The surface that the binder covers is a stretch of loops and neighboring helix on a glutaredoxin domain-containing protein from Corynebacterium. Every structure and binding effect described here comes from computation, with nothing measured.

The target's sequence: MSEVIQKNNPSGNETAATIYYATWCPFCKKLIENLDRTETPYSLIDIDQSEEAGQWVESVNDGNRVVPTVKYSDDTTATNPPAGDVRRKVEELSS

The starting binder, a minibinder of 83 residues: DDDDDDDDFDDDDDFMELVERAAKHFMKNNDGPDVEEVVKRFARRYLKRNGLEDLDEDKLETFVTSFKIEIYRNLRKYRKKKG

Predicted starting complex, target first:
């Protein structure tokens, strides 16, 4: 099982957004930097460390392994969303 | 702690510049080579700039696919209205 890393989440409660990412991916870097700038809580799963995570990413992207892909606590997903969309969705789900 | 969060360049600006150039290329060469070849050309350029030119095949495919989707999104922003 791969380790889930939580960011900007001092409460320790379950985050509303999980980012499936790869460490070498510039799209992922940009999203994460922007979320950290706004202190948006989120979790990270590295798809290179979890085949299950990679397969899930493929299942929501028409068979394509696309990063970053975000899964929200209401089971909706977003493929390479802008950080503002993620922040707004997290705020909505955490209210 | 060198956060270049102002109007100056950072790595993200260079990447988005490459995406924009790829989108403009597709708009100008509407009958050009396979989209896949163009995407790979721009992706290889980016990877070389970032010291990632030796990614294995699976990671390269993931990057190319992600890059292609972003290019496609940029093409939609420039979609010409049929008039």
């Amino acid at each position: 099982m791969s380790e889930v890393i939580q960011k900007n989440n001092p409460s320790g409660n379950e985050t509303a957004a999980t980012i499936y990412y790869a460490t070498w991916c510039p799209f992922c870097k940009k999203l994460i930097e922007n979320l950290d700038r706004t202190e948006t809580p989120y979790s990270l799963i590295d798809i290179d460390q979890s085949e299950e995570a990679g397969q899930w990413v493929e299942s929501v992207n028409d068979g394509n392994r696309v990063v970053p892909t975000v899964k929200y606590s209401d089971d909706t997903t977003a493929t390479n969303p802008p950080a503002g969309d993620v922040r707004r969705k997290v705020e909505e789900l955490s209210s | 702690d060198d956060d270049d969060d102002d109007d100056d360049f950072d790595d993200d600006d260079d990447f988005m510049e490459l995406v924009e150039r790829a989108a403009k290329h597709f708009m100008k060469n509407n009958d050009g080579p396979d989209v896949e070849e163009v995407v790979k050309r721009f992706a290889r350029r980016y990877l070389k700039r970032n010291g990632l030119e030796d990614l294995d095949e699976d990671k390269l495919e993931t990057f190319v696919t992600s890059f292609k989707i972003e290019i496609y999104r940029n093409l939609r922003k420039y979609r010409k209205k049929k008039g």

At the outset, the binder's second, third and fourth helices gather around the target's Trp24, Pro26 and Phe27, and the fourth also runs past the target's Asn64 to Val67, Thr79 and Asn80. Each step mutates the current lead, which is replaced only when a variant ranks higher.

What happens with Asp11Thr in a loop, Tyr46Gln in the third helix and Lys59Tyr in the fourth? The variant ranks lower than the start and is dropped. Tyr46 had rested on the target's Pro26 and Lys59 on its Trp24, while Asp11 had no lasting partner. Losing an aromatic ring against proline could be costly, but the variant cannot be placed reliably, and the mutations cannot be separated.

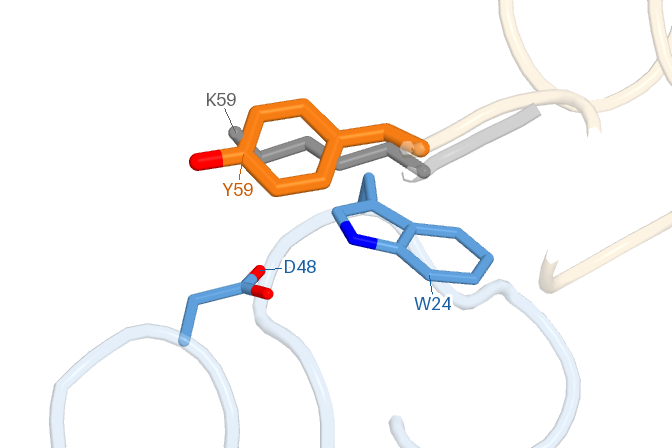
Lys59Tyr near the target's Trp24 and Asp48, with the old side chain gray, the new one orange and target residues blue. Dashes in these pictures mark polar contacts in a single prediction; a bond that most other predictions lack is treated as absent in the text.

How does Phe15Leu, in the second helix, fare? It is computed to be favorable and becomes the current lead. Leucine keeps phenylalanine's contacts with the target's Pro26 and Phe27. The binder's Met16 and Val19 now reach Phe27 too, and Leu52 reaches Pro26, suggesting that a smaller hydrophobic side chain lets its neighbors settle closer.

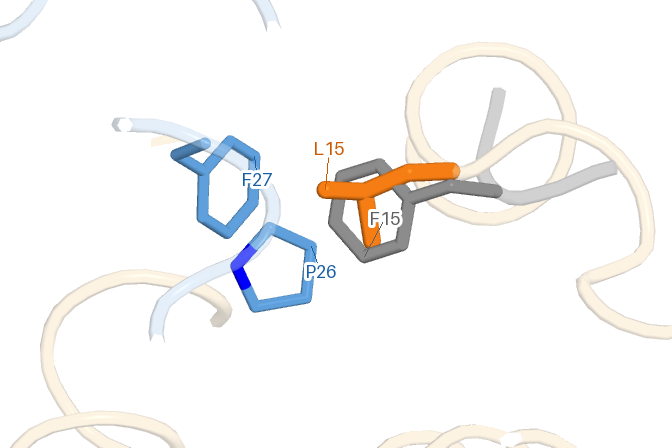
Phe15Leu with the target's Pro26 and Phe27.

What comes of Asp11Lys, Val19Ile in the second helix and Thr62Ser in the fourth? Together they rank higher, and all are carried forward. Position 11 still has no stable contact, and Ile19 stays against the target's Phe27. Where Thr62 leaned on the target's Trp24 and Arg65, Ser62 hydrogen-bonds to the backbone of its Arg65 and Val67. Dropping a methyl group may let the hydroxyl approach, though the gain belongs to the set.

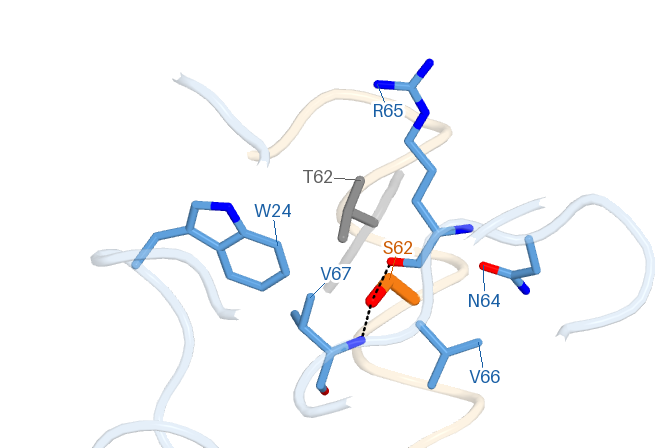
Thr62Ser with the target's Trp24 and Asn64 to Val67.

What about Asp10Ala in the loop with Phe63His in the fourth helix? The pair ranks far lower. Asp10 had no regular partner, whereas Phe63 lay against the target's Pro26 and Phe27. That makes the more polar histidine the likelier cause, but no dependable pose emerges to check this.

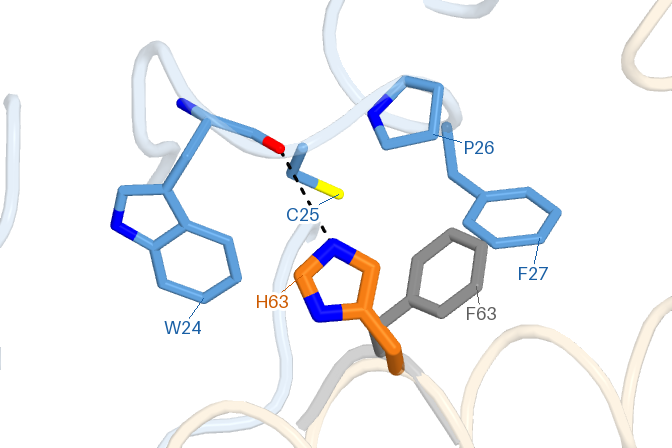
Phe63His beside the target's Trp24, Cys25, Pro26 and Phe27.

How do Asp3Gln in the first helix, Asp10Ala and Lys59Glu do together? This combination ranks higher and becomes the current lead. Gln3, like the aspartate before it, stays clear of the target. Ala10 now nestles against the target's Lys30 and Glu33, and its backbone hydrogen-bonds to Asn34. Glu59 keeps lysine's packing on the target's Trp24 and adds a hydrogen bond to it, despite the like charge of the target's Asp48 nearby. The binder's Asp7 also gains a salt bridge to the target's Arg87. Trimming charge from the acidic opening segment may help it dock, though no mutation is tested alone.

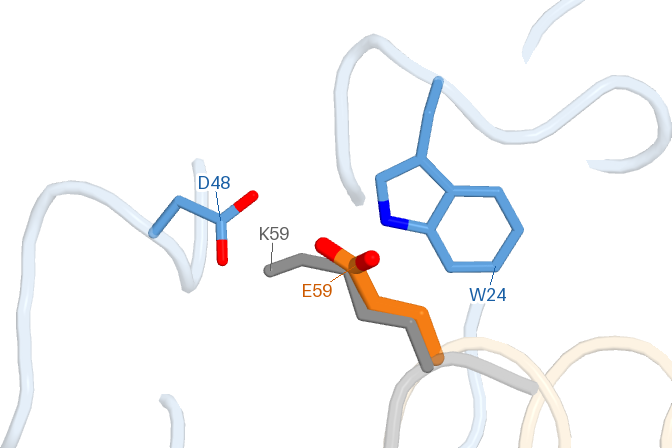
Lys59Glu with the target's Trp24 and Asp48.

What follows from Asp7Glu in the first helix, with Phe63His and Glu70Asp in the fourth? The result is computed to be strongly unfavorable. Asp7 had paired with the target's Arg87, Phe63 had spanned its Trp24, Pro26 and Phe27, and Glu70 had touched Phe27. The acid swaps preserve charge but alter reach. With no trustworthy pose, suspicion falls on the histidine shared with the earlier large drop.

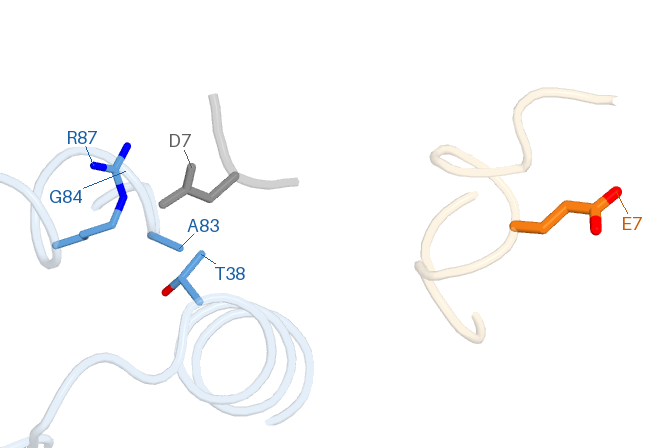
Asp7Glu, laid onto the earlier design's pose, with the target's Thr38, Ala83, Gly84 and Arg87.

What does Phe63His do alone? It ranks far lower, so this mutation is enough to produce a large drop. Phenylalanine fits among the rings of the target's Trp24, Pro26 and Phe27, and the histidine variant has no convincing placement. Histidine is also aromatic, but burying its polar nitrogens in this greasy patch probably carries a penalty.

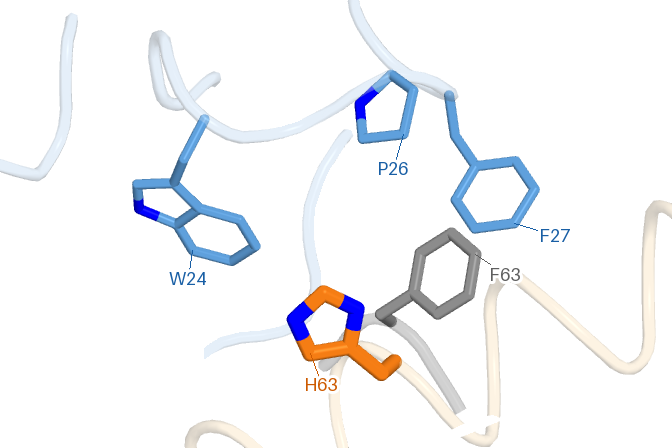
Phe63His with the target's Trp24, Pro26 and Phe27.

How does the fourth helix take Glu61Asp, Phe67Trp and Arg73His? The trio ranks far lower. Glu61 only grazed the target's Asn64, Phe67 sat on its Phe27, and Arg73 hydrogen-bonded to the backbone of its Asn80 while touching Pro82. Tryptophan may be too bulky or histidine too short, but the uncertain pose cannot distinguish these possibilities.

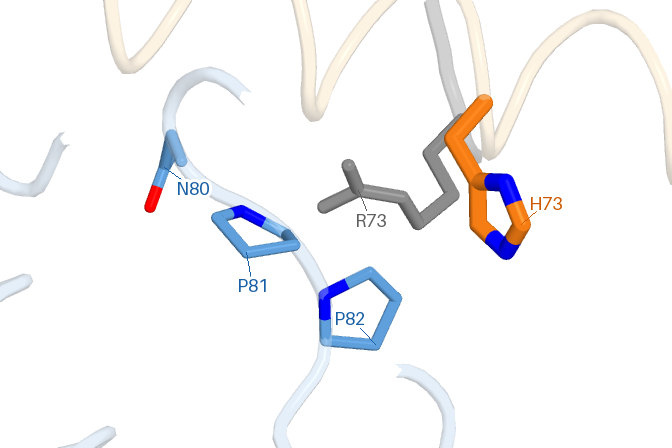
Arg73His, laid onto the earlier design's pose, with the target's Asn80, Pro81 and Pro82.

What if Phe63His is paired with just Glu70Asp? This is computed to be strongly unfavorable, and the binder's position is unresolved. Both original residues touched the target's Phe27. Since the histidine alone causes a large drop, little can be learned about shortening Glu70.

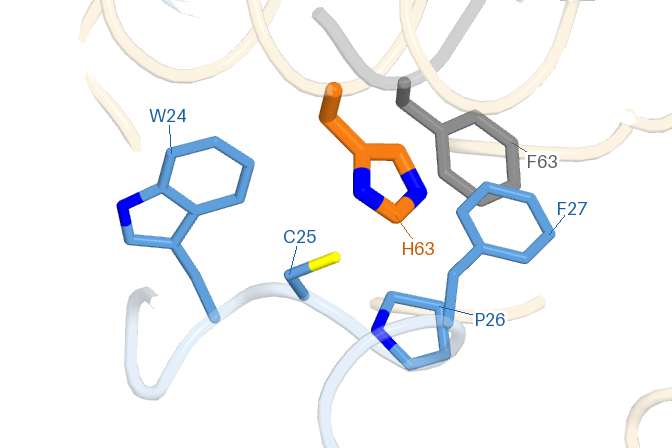
Phe63His near the target's Trp24, Cys25, Pro26 and Phe27.

Does Leu18Ala, in the second helix, change the ranking? It comes out about level, and the current lead stays. Neither side chain holds a contact with the target, which probably explains the tolerance. The salt bridge from the binder's Asp7 to the target's Arg87 disappears without evident cost.

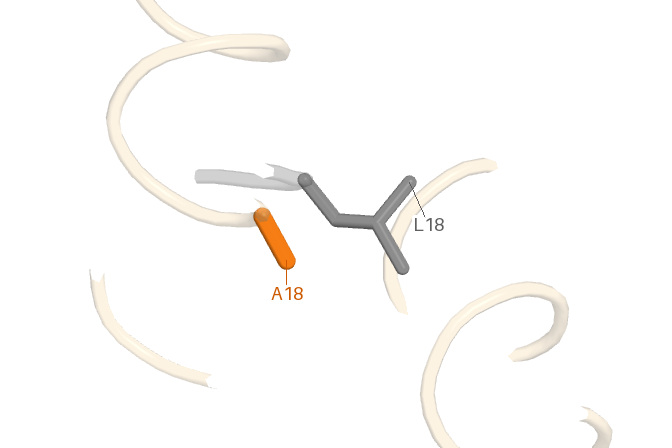
Leu18Ala, with no target residue close enough to be drawn.

And Phe67Val by itself? The ranking is essentially unchanged, so it is not adopted. Valine still meets the target's Phe27, although the binder's Ile19 loses touch with that ring. Position 67 apparently does not need an aromatic side chain.

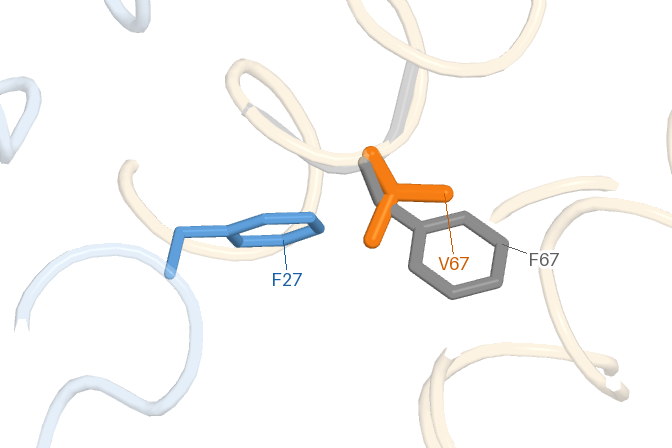
Phe67Val with the target's Phe27.

Where do Phe9Tyr in the loop, Glu61Thr and Glu70Trp leave the design? It ranks lower. Trp70 retains the contact with the target's Phe27, adds Pro82 and hydrogen-bonds to Asn80, while position 61 remains peripheral. However, Tyr9 lies on the target's Lys30, giving up Phe9's packing on Arg37 and backbone hydrogen bond to Asn34. The binder's Asp7 and Asp8 lose their salt bridges too, so a displaced opening segment may outweigh the new contacts.

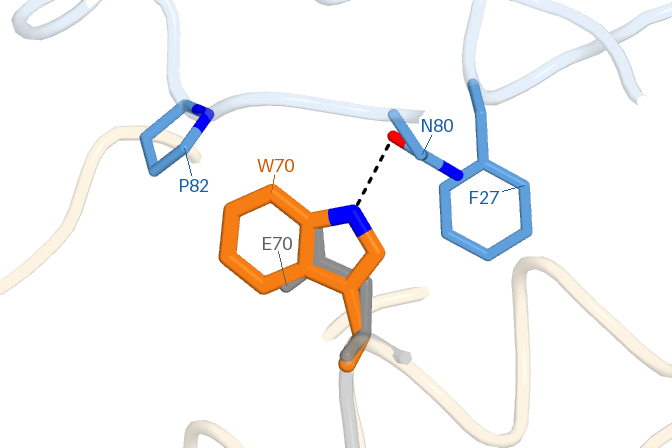
Glu70Trp with the target's Phe27, Asn80 and Pro82.

What is the effect of Asp8Pro and Asp12Glu in the loop, plus Glu61Pro? They are computed to be unfavorable. Pro8 gives up aspartate's salt bridge to the target's Lys30. Asp12 only brushed the target's Pro26, but the longer Glu12 brings negative charge near its Glu33. Pro61 still just skims the target's Asn64, though proline can strain a helix. Any of these might contribute, as might Asp7's lost hold on the target's Asn34 and Arg87.

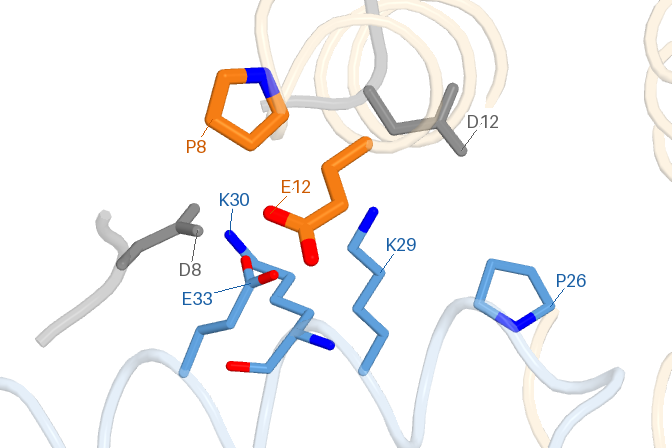
Asp8Pro and Asp12Glu, with the old binder laid onto the new pose, near the target's Pro26, Lys29, Lys30 and Glu33.

How about the loop mutations Phe9Glu and Leu55Lys, with Asp58Thr in the fourth helix? The variant ranks lower. Lys55 lies on the target's Trp24 as leucine did, and Thr58 meets its Arg65 where aspartate hardly reached Asn64. Glu9 loses phenylalanine's contacts with the target's Asn34 and Arg37, despite a charge that could suit arginine, and Asp7 again loses its bonds. The ring at position 9 may help seat this segment.

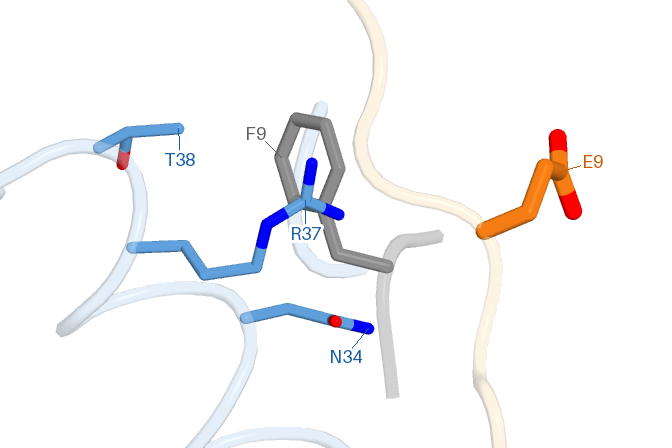
Phe9Glu with the target's Asn34, Arg37 and Thr38.

What do Phe9Val and Phe63His give? The design ranks far lower and lacks a reliable pose. Phe9 had lain along the target's Arg37, and Phe63 among its Trp24, Pro26 and Phe27. The histidine could account for the whole drop, leaving valine's effect unknown.

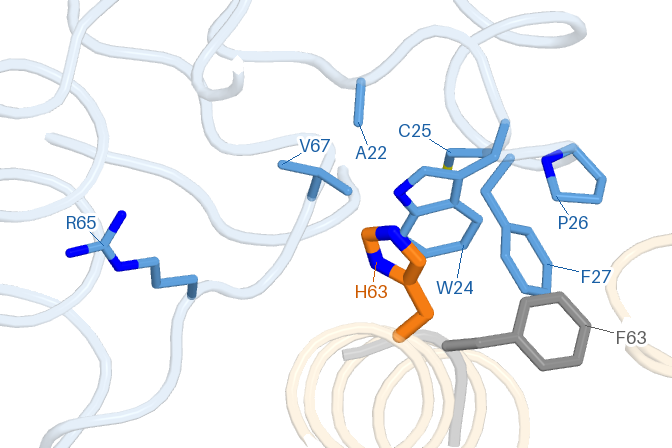
Phe63His, laid onto the earlier design's pose, with target residues including Trp24, Pro26, Phe27, Arg65 and Val67.

How do Asp58Ser and Phe67Leu perform? The pair is computed to be favorable and becomes the current lead. Position 58 trades a glancing contact with the target's Asn64 for one with its Arg65. Leu67 takes over the packing on the target's Phe27, and the binder's Leu15 regains Pro26. Leucine may fit more snugly, but these modest contact changes do not settle which mutation helps.

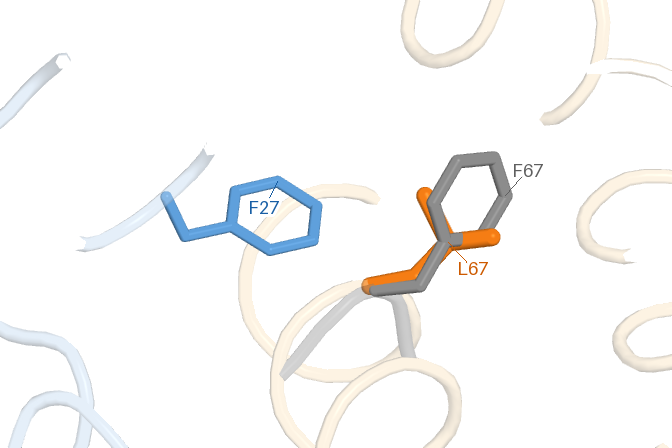
Phe67Leu with the target's Phe27.

What does Asp7Glu do on its own? It ranks about the same and is not kept. Glutamate preserves the salt bridge to the target's Arg87 and the backbone hydrogen bond to its Asn34, while shifting some packing from Ala83 to Thr38. Either acid seems able to reach the arginine.

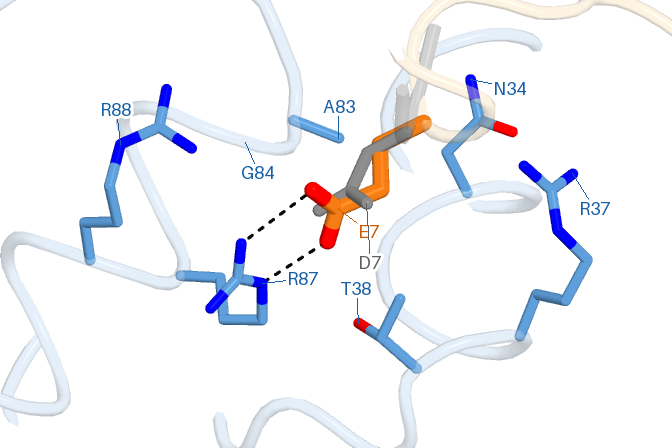
Asp7Glu with target residues including Asn34, Thr38, Ala83, Gly84 and Arg87.

How does the current lead respond to Asp7Glu, Phe63His and Glu70Asp together? It ranks far lower, with no credible placement. Here Glu70 had also formed a salt bridge with the target's Lys30, which a shorter acid might miss. Still, Asp7Glu alone is neutral, and losing Phe63 from the target's hydrophobic patch is explanation enough.

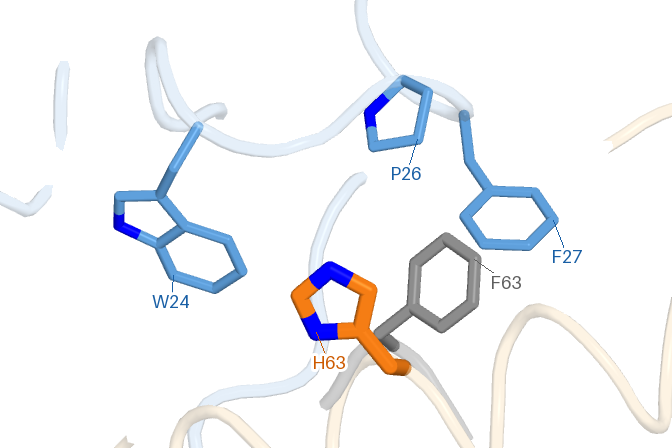
Phe63His beside the target's Trp24, Pro26 and Phe27.

What results from Asp7Tyr, Leu15Asp and, in a loop, Leu52Met? The set is computed to be strongly unfavorable, and the binder shifts on the target. Tyr7 loses the acid's bonds to the target's Arg87 and Asn34. Asp15 abandons leucine's packing on the target's Pro26, Phe27 and Lys30, while Met52 keeps Pro26 and adds Lys29. A charge facing the hydrophobic patch is a plausible cause, though it is not isolated.

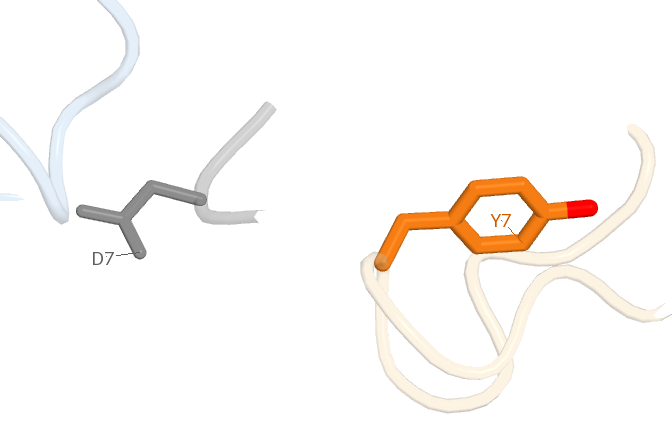
Asp7Tyr, with the old binder laid onto the new pose and no target residue close enough to be drawn.

The best design overall is the lead established by Asp58Ser and Phe67Leu, which also carries Asp3Gln, Asp10Ala, Asp11Lys, Phe15Leu, Val19Ile, Lys59Glu and Thr62Ser. It ranks far higher than the start, and its interface is predicted with confidence.

Its sequence: DDQDDDDDFAKDDDLMELIERAAKHFMKNNDGPDVEEVVKRFARRYLKRNGLEDLDESELESFVTSLKIEIYRNLRKYRKKKG

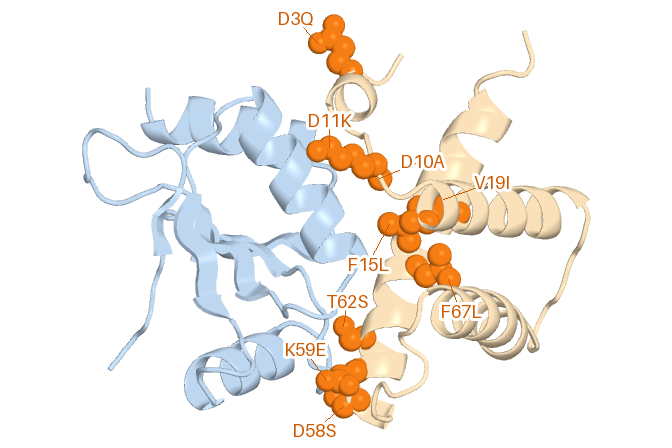
The whole final complex, with the target pale blue, the binder pale orange and side chains that differ from the start as orange spheres.

The predictions favor a hydrophobic cover over the target's Trp24, Pro26 and Phe27. The binder's Phe63 is central, surrounded by Leu15, Ile19, Tyr46, Leu52, Leu55 and Leu67. Bigger is not always better: leucine outranks phenylalanine at 15, and aliphatic side chains suffice at 67. Beside this patch, the favored design uses small hydroxyl residues, Ser62 and Ser66, to hydrogen-bond to the target's backbone at Arg65 and Val67.

At the rim, the predictions favor acids facing the target's basic residues, with Asp4 at Arg88, aspartate or glutamate at 7 facing Arg87, and Asp8 and Glu70 at Lys30. Phe9 and a small Ala10 complete that edge. The clearest thing to avoid is histidine at 63. On weaker evidence, from combined mutations, avoid charge at 15, replacing Phe9, and bringing an acid closer to the target's Glu33.